How does a small protein grip a site that is partly greasy side chains and partly bare backbone? The target here, the two-component response regulator KdpE from Roseobacteraceae, offers a glycine-rich loop beside a hydrophobic patch with polar residues at its rim.

Target sequence: MARLLLADDDRLFCNAFRSGMIALGHQVETTSTGDMALKRLQEIGGAIDLVFLDMLMGGGGGAITLHRIRQIWPDLPVVVITGQLELADSPLFTEGLQLASERLAKPARLRELDEVIHRLLCG

The starting design, a helical minibinder of 64 residues: DYTPKQIKILVQFLSPFLVERLKRKEVSEEEKAAYRAELAKLKKATKGNKSAQKSIKELERFLQ

Modelled complex:
Amino acid sequence: MARLLLADDDRLFCNAFRSGMIALGHQVETTSTGDMALKRLQEIGGAIDLVFLDMLMGGGGGAITLHRIRQIWPDLPVVVITGQLELADSPLFTEGLQLASERLAKPARLRELDEVIHRLLCG
Amino acid sequence: DYTPKQIKILVQFLSPFLVERLKRKEVSEEEKAAYRAELAKLKKATKGNKSAQKSIKELERFLQ
């Protein structure tokens, strides 16, 4: 069992993520912006085991949130979820993603999420 | 050419934290050229965004 935080403004994805992860025995929190994710991490004192972070949130702040997590909680695993945007040739995007523990493409399936959780927390 | 959605994502990487990270890193001349090209595109695409313009200027000075 792990304590998971998802930062994503896609309500359908958040609902599916929460339902699937709870069914697997995890505790789940969801937030819709990077600022709210940071606020929860500060309030809980780092009791979160793993963060899933959407870089494409409409409220912005995905990249800043990733940097702040690396700065404040350097050992907290962060999985970055990217949309179907093709930014592979952007040096800024590539550099920013190096701070993440792992990258997943959207749409992310429940099996893929569980495999990443297992790899980062058990492996 | 970046879409407006891609610009929105890339602007987030112009934060002061990323600027400091790049300053500590050994950046090859080839990497510097790639950053300069990207920053030129972003500079045009983010006219009117004072924070982005400031960060772009700071990075450009570092990459000279």

Every structure and binding outcome here is computed, not measured. Each round makes one or more swaps in the working design, the best binder so far.

What happens on changing Gln12 to Glu and Val27 to Phe? Gln12, in the binder's first helix, hydrogen-bonds to the backbone of target Gly61, Gly62 and Ala63, while loop residue Val27 has no lasting contact. The pair comes out ahead in the prediction and is carried forward. Glu12 keeps those bonds, Phe27 stays off the target, and binder Tyr35 gains a bond to target Pro91's backbone. A negative charge may suit the backbone NH groups where a target helix begins, though this round cannot separate the swaps.

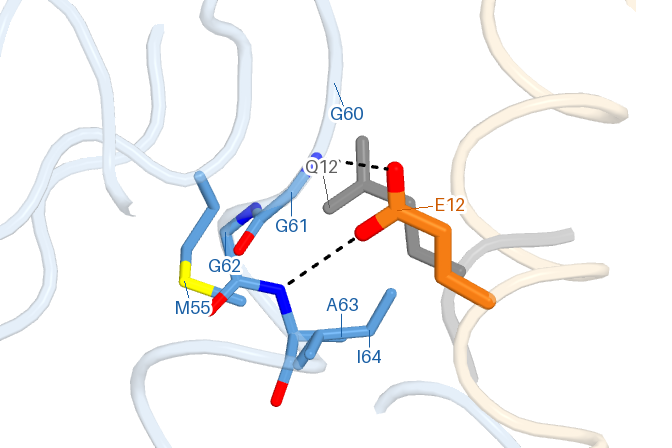
Gln12 to Glu, with the old side chain gray, the new one orange, and target residues including Gly61, Gly62 and Ala63 blue. Each close-up shows one of several predicted models, with close polar atoms joined by dashes; a bond that most other predictions lack is treated as absent in the text.

How about Leu22 to Asn with Tyr35 to Ser? Leu22, in the second helix, rests against target Glu95, and Tyr35, in the third, against target Pro91 and Leu92. The variant comes out far behind in the prediction. It cannot be placed reliably on the target, perhaps because both swaps remove supporting bulk.

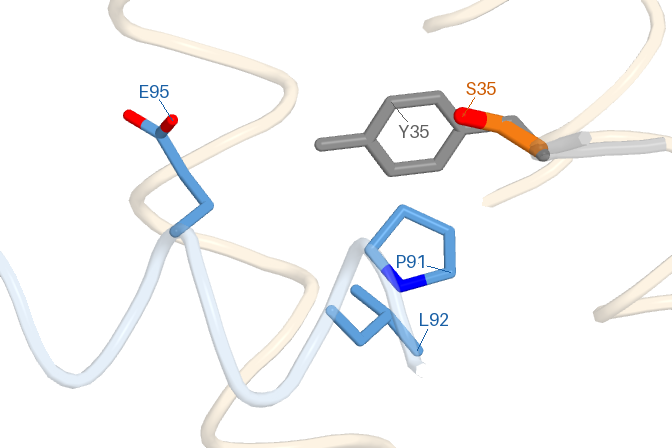
Tyr35 to Ser, overlaid on the earlier design's pose, near target Pro91, Leu92 and Glu95.

Does Ile7 to Val matter, at a first-helix position with no regular target contact? The prediction comes out about level. Valine makes no lasting contact either, and Ile7 stays.

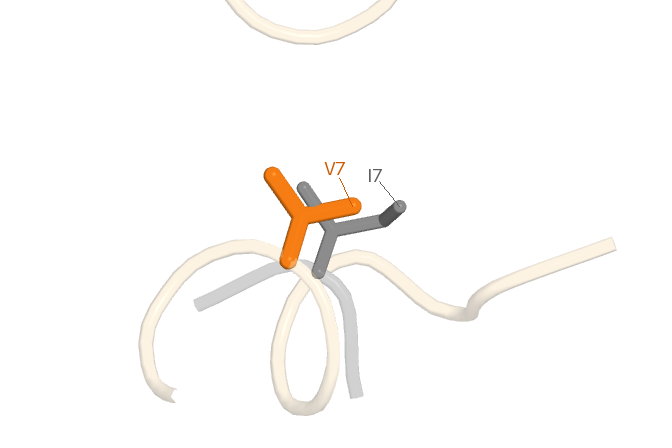
Ile7 to Val, with no target residue close enough to draw.

What does Leu18 to Gly do, where the second helix only grazes target Leu92, Glu95 and Gly96? It comes out far ahead in the prediction and joins the working design. Gly18 merely brushes target His67, but binder Leu10 now reaches target Leu92, and binder Arg21 bonds to target Glu95's backbone, although binder Lys25 loses its salt bridge. Removing bulk probably lets the neighbours settle better.

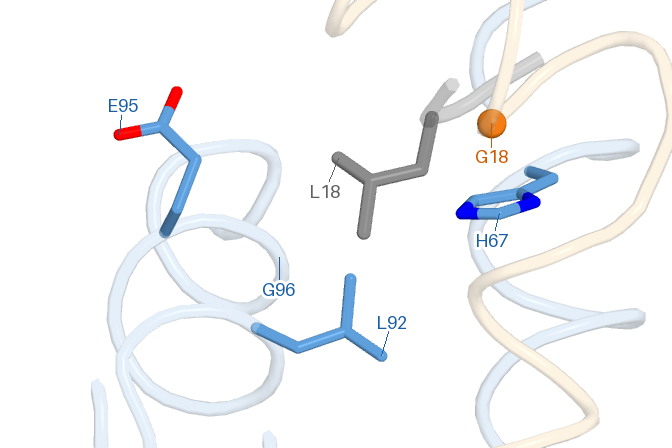
Leu18 to Gly near target His67, Leu92, Glu95 and Gly96.

What follows from Phe17 to Met with Glu38 to Asp? Phe17, in the second helix, lies against target His67 and Gln71; Glu38, in the third, bonds to target Ser90 and Leu92's backbone. In the prediction, this pair comes out behind. Met17 touches target His67 and Arg68, while Asp38 keeps Ser90 but loses the backbone bond, plausibly for lack of reach.

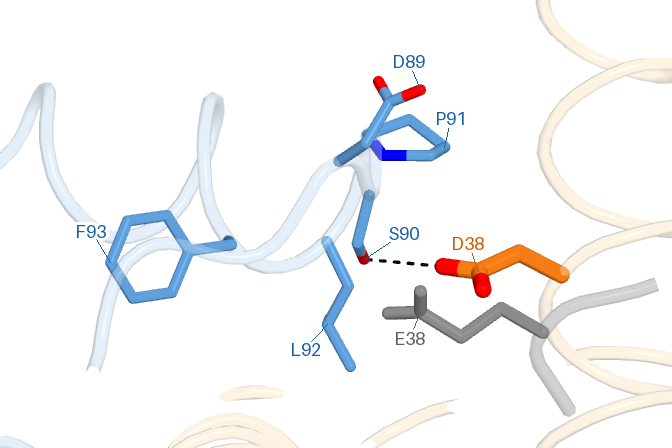
Glu38 to Asp beside target Ser90, Pro91 and Leu92.

And Phe17 to Ala with Lys57 to Glu? The ring meets target His67 and Gln71, whereas Lys57, in the binder's fourth helix, has no steady partner. The result comes out far behind. Ala17 only skims Gln71, Glu57 stays clear, and binder Ser15 loses its bond to His67. The missing ring is the likelier cause, but is not isolated.

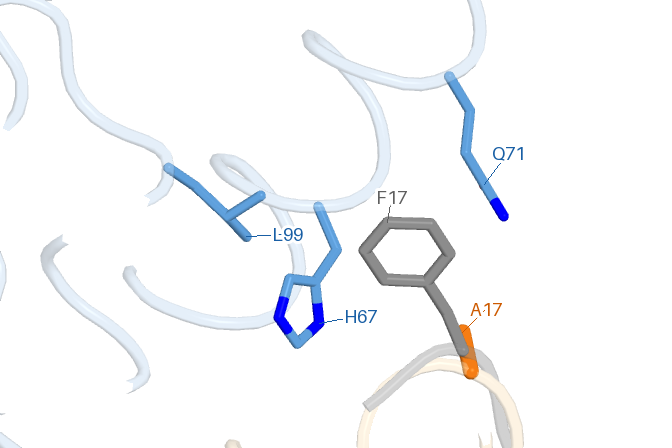
Phe17 to Ala near target His67, Gln71 and Leu99.

How do Ile9 to Phe and Leu22 to His fare? Ile9, in the first helix, nestles against target Leu56 and Phe93, and Leu22 now just grazes target Leu92 and Glu95. Together they come out far behind in the prediction. Phe9 adds target Met55, Leu85 and Leu87, and His22 packs more closely, yet binder Phe13 loses Met55 and binder Arg21 its salt bridge. The larger rings may displace their neighbours.

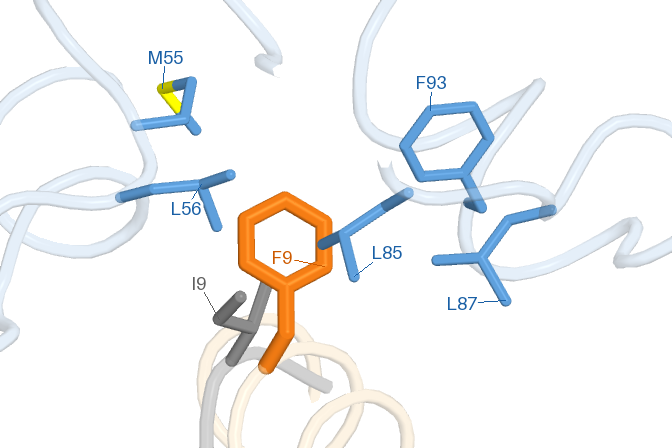
Ile9 to Phe among target Met55, Leu56, Leu85, Leu87 and Phe93.

What of Lys8 to His, given that this first-helix lysine bonds to target Gly59's backbone? The designs come out roughly even, and Lys8 remains. His8 only brushes target Gly59 and Gly60, suggesting that the bond contributes little.

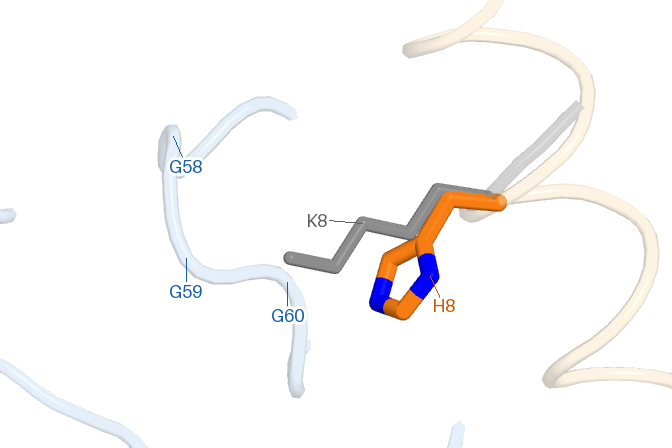
Lys8 to His beside target Gly58, Gly59 and Gly60.

What if Glu12, bonded to the backbone of target Gly61 through Ala63, goes back to Gln? This swap comes out far behind in the prediction. Gln12 bonds to the same residues, while binder Leu10 loses target Leu92. With the position now isolated, charge is the likely explanation: a carboxylate suits the partly positive start of a helix better than a neutral amide does.

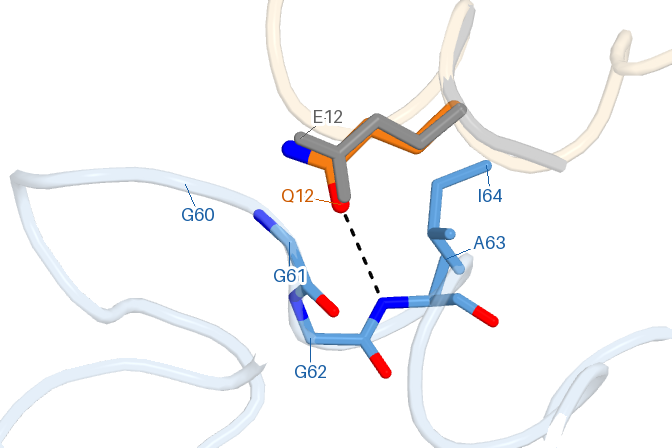
Glu12 to Gln at target Gly60 through Ile64.

How does Lys5 to Glu play out, where the first-helix lysine touches target Leu56 and bonds to its backbone? The variant comes out behind. Glu5 has no lasting contact, and binder Gln6 loses its bond to target Glu86. A carboxylate cannot donate a hydrogen bond to a backbone carbonyl, which may explain the loss.

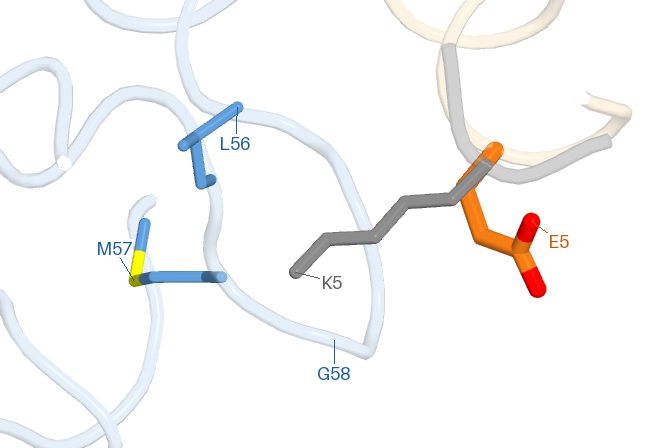
Lys5 to Glu near target Leu56, Met57 and Gly58.

What comes of Phe13 to Met with Glu38 to Gln? Phe13, in the first helix, sits among target Met55, Ala63, Leu92, Phe93 and Gly96, and Glu38 bonds to target Ser90 and Leu92. The prediction is about even, so neither is kept. Met13 retains Ala63, Phe93 and Gly96, and Gln38 preserves the hydrogen bonds, so each apparently does enough of the old job.

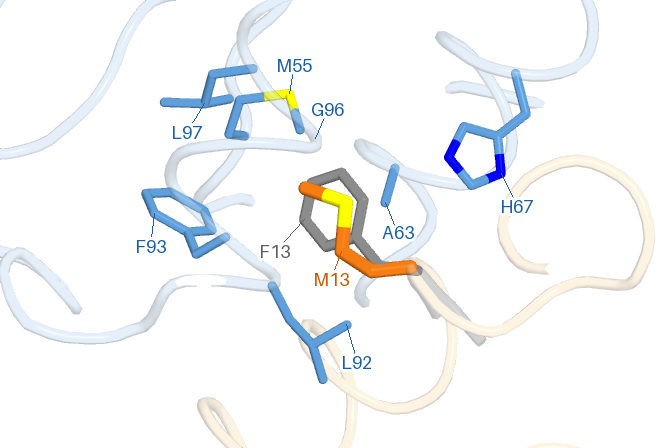
Phe13 to Met among target Met55, Ala63, Leu92, Phe93 and Gly96.

Where does Phe17 to Pro lead, replacing the ring against target His67 and Gln71? It comes out behind in the prediction. Pro17 scarcely reaches Gln71, and although binder Phe13 picks up His67, binder Ser15 loses its bond there. Proline probably covers too little of this surface.

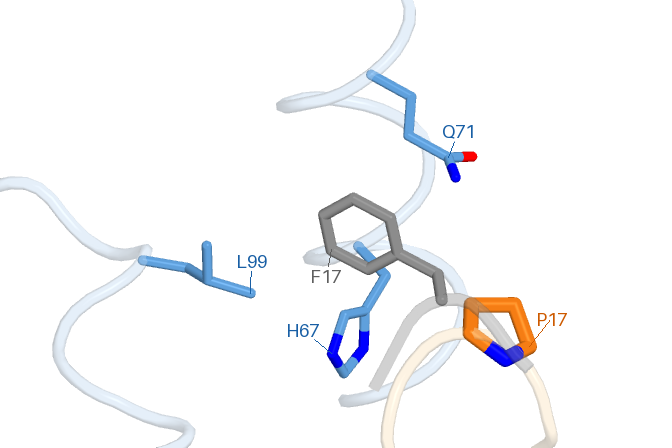
Phe17 to Pro near target His67, Gln71 and Leu99.

What about Arg21 to Phe with Tyr35 to His? Arg21, in the second helix, forms a salt bridge with target Glu95 and touches target Leu99; Tyr35 bonds to target Pro91's backbone. The variant comes out about level and is not adopted. Phe21 lies against target Gln98 and Leu99, His35 still touches Pro91, and binder Lys25 takes over the salt bridge, possibly compensating.

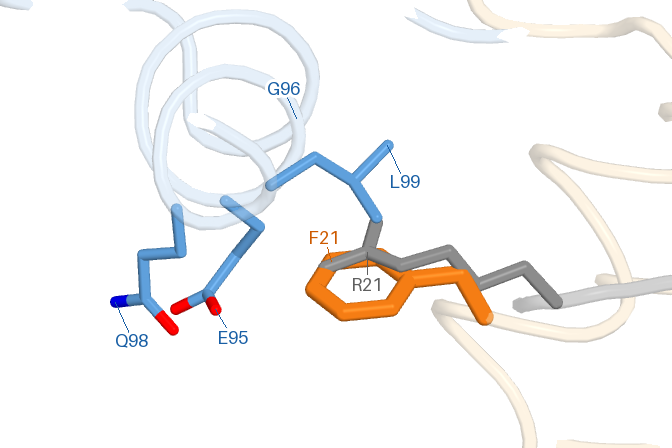
Arg21 to Phe beside target Glu95, Gln98 and Leu99.

How does the design respond to Leu10 to Glu with Phe17 to His? Leu10, in the first helix, contacts target Leu87, Leu92 and Phe93, and Phe17 covers target His67 and Gln71. The prediction puts it far behind, with no dependable bound arrangement. Burying a charge among hydrophobic residues is probably costly, though His17 may share the blame.

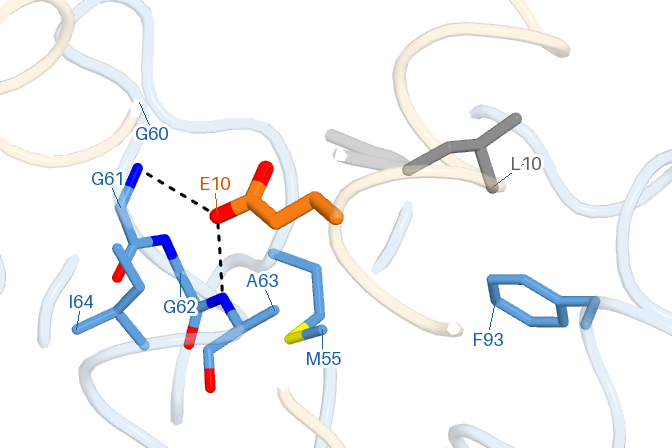
Leu10 to Glu with target Met55, Gly60 through Ile64, and Phe93.

What does Phe17 to Met do alone, at the contact with target His67 and Gln71? It comes out far behind in the prediction. Met17 keeps only His67, and binder Lys5, Gln6 and Ser15 lose hydrogen bonds to the target. A flexible chain seems a poor substitute for a broad ring here. The contacts leave unclear why it costs less alongside Asp38.

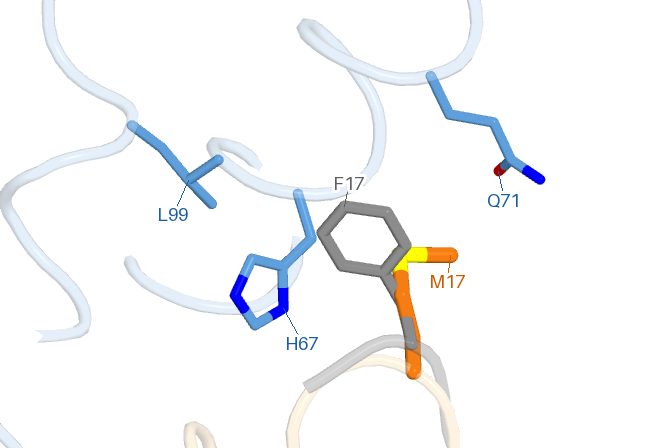
Phe17 to Met near target His67, Gln71 and Leu99.

And Glu12 to Asp with Phe17 to Tyr, where Glu12 holds the backbone of target Gly61 through Ala63 and Phe17 meets target His67 and Gln71? These swaps come out far behind. Tyr17 keeps the ring's partners, but Asp12 loses the backbone bonds and touches only target Ile64. That points to aspartate being too short, without clearing tyrosine.

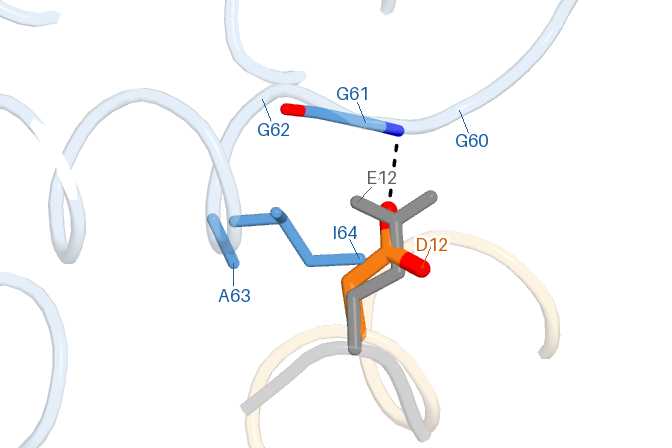
Glu12 to Asp at target Gly60 through Ile64.

What results from Leu22 to Val with Tyr35 to Gln? Leu22 lightly touches target Leu92 and Glu95, and Tyr35 rests on and bonds to target Pro91. In the prediction, the pair comes out far behind. Both new side chains make only glancing contact, and binder Arg21 loses its salt bridge. Either swap may loosen this flank.

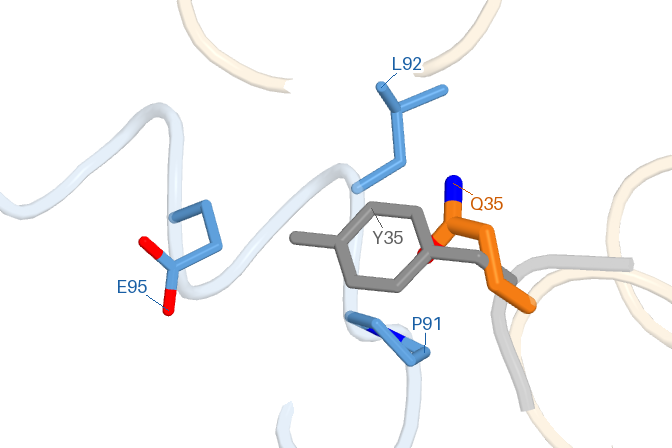
Tyr35 to Gln near target Pro91, Leu92 and Glu95.

How do Gly18 to Gln and Lys25 to Asn turn out? Gly18 brushes target His67, and loop residue Lys25 leans on target Glu95. They come out far behind in the prediction. Gln18 grazes target His67, Leu92, Glu95 and Gly96, Asn25 hardly reaches Glu95, and binder Lys5 and Leu10 lose target Leu56 and Leu92 respectively. Bulk at binder position 18 may again hinder seating, though Asn25 could contribute.

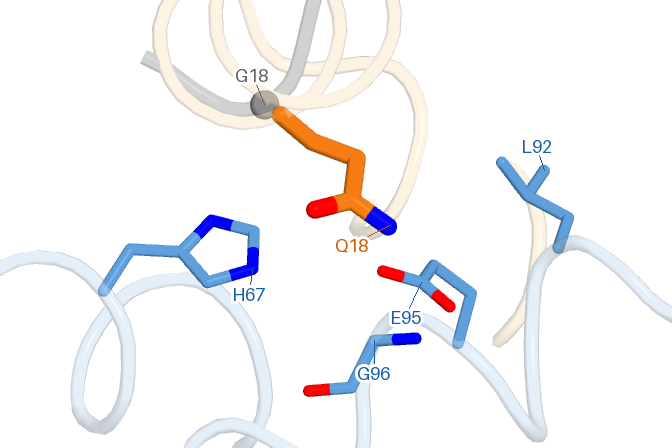
Gly18 to Gln near target His67, Leu92, Glu95 and Gly96.

The best design overall carries Gln12 to Glu, Leu18 to Gly and Val27 to Phe. It comes out far ahead of the start, with a confidently predicted interface.

Final sequence: DYTPKQIKILVEFLSPFGVERLKRKEFSEEEKAAYRAELAKLKKATKGNKSAQKSIKELERFLQ

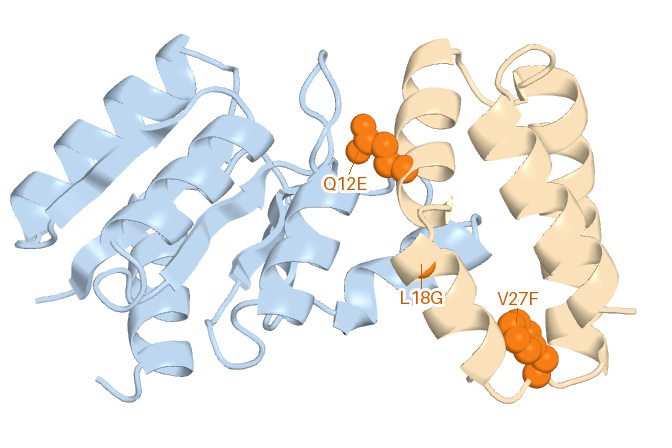
The final complex, with the target pale blue, the binder pale orange, and side chains that differ from the start as orange spheres.

So what does this target want? The predictions favor glutamate at binder position 12, with the charge and reach to meet the backbone of target Gly61 through Ala63. They favor phenylalanine at 17, against target His67 and Gln71, and glycine at 18, where bulk seems to interfere. Binder Ile9, Leu10 and Phe13 cover the hydrophobic patch, while binder Lys5, Tyr35 and Glu38 bond to backbone around it. Paired swaps suggest room for Met13, Phe21, His35 and Gln38 in the binder.

The predictions discourage removing the charge at 12, reversing it at 5, or giving up the aromatic ring at 17. Less certainly, since these swaps come in pairs, they also discourage shortening 12, enlarging 9, placing a charge at 10, or trimming 22 and 35 together.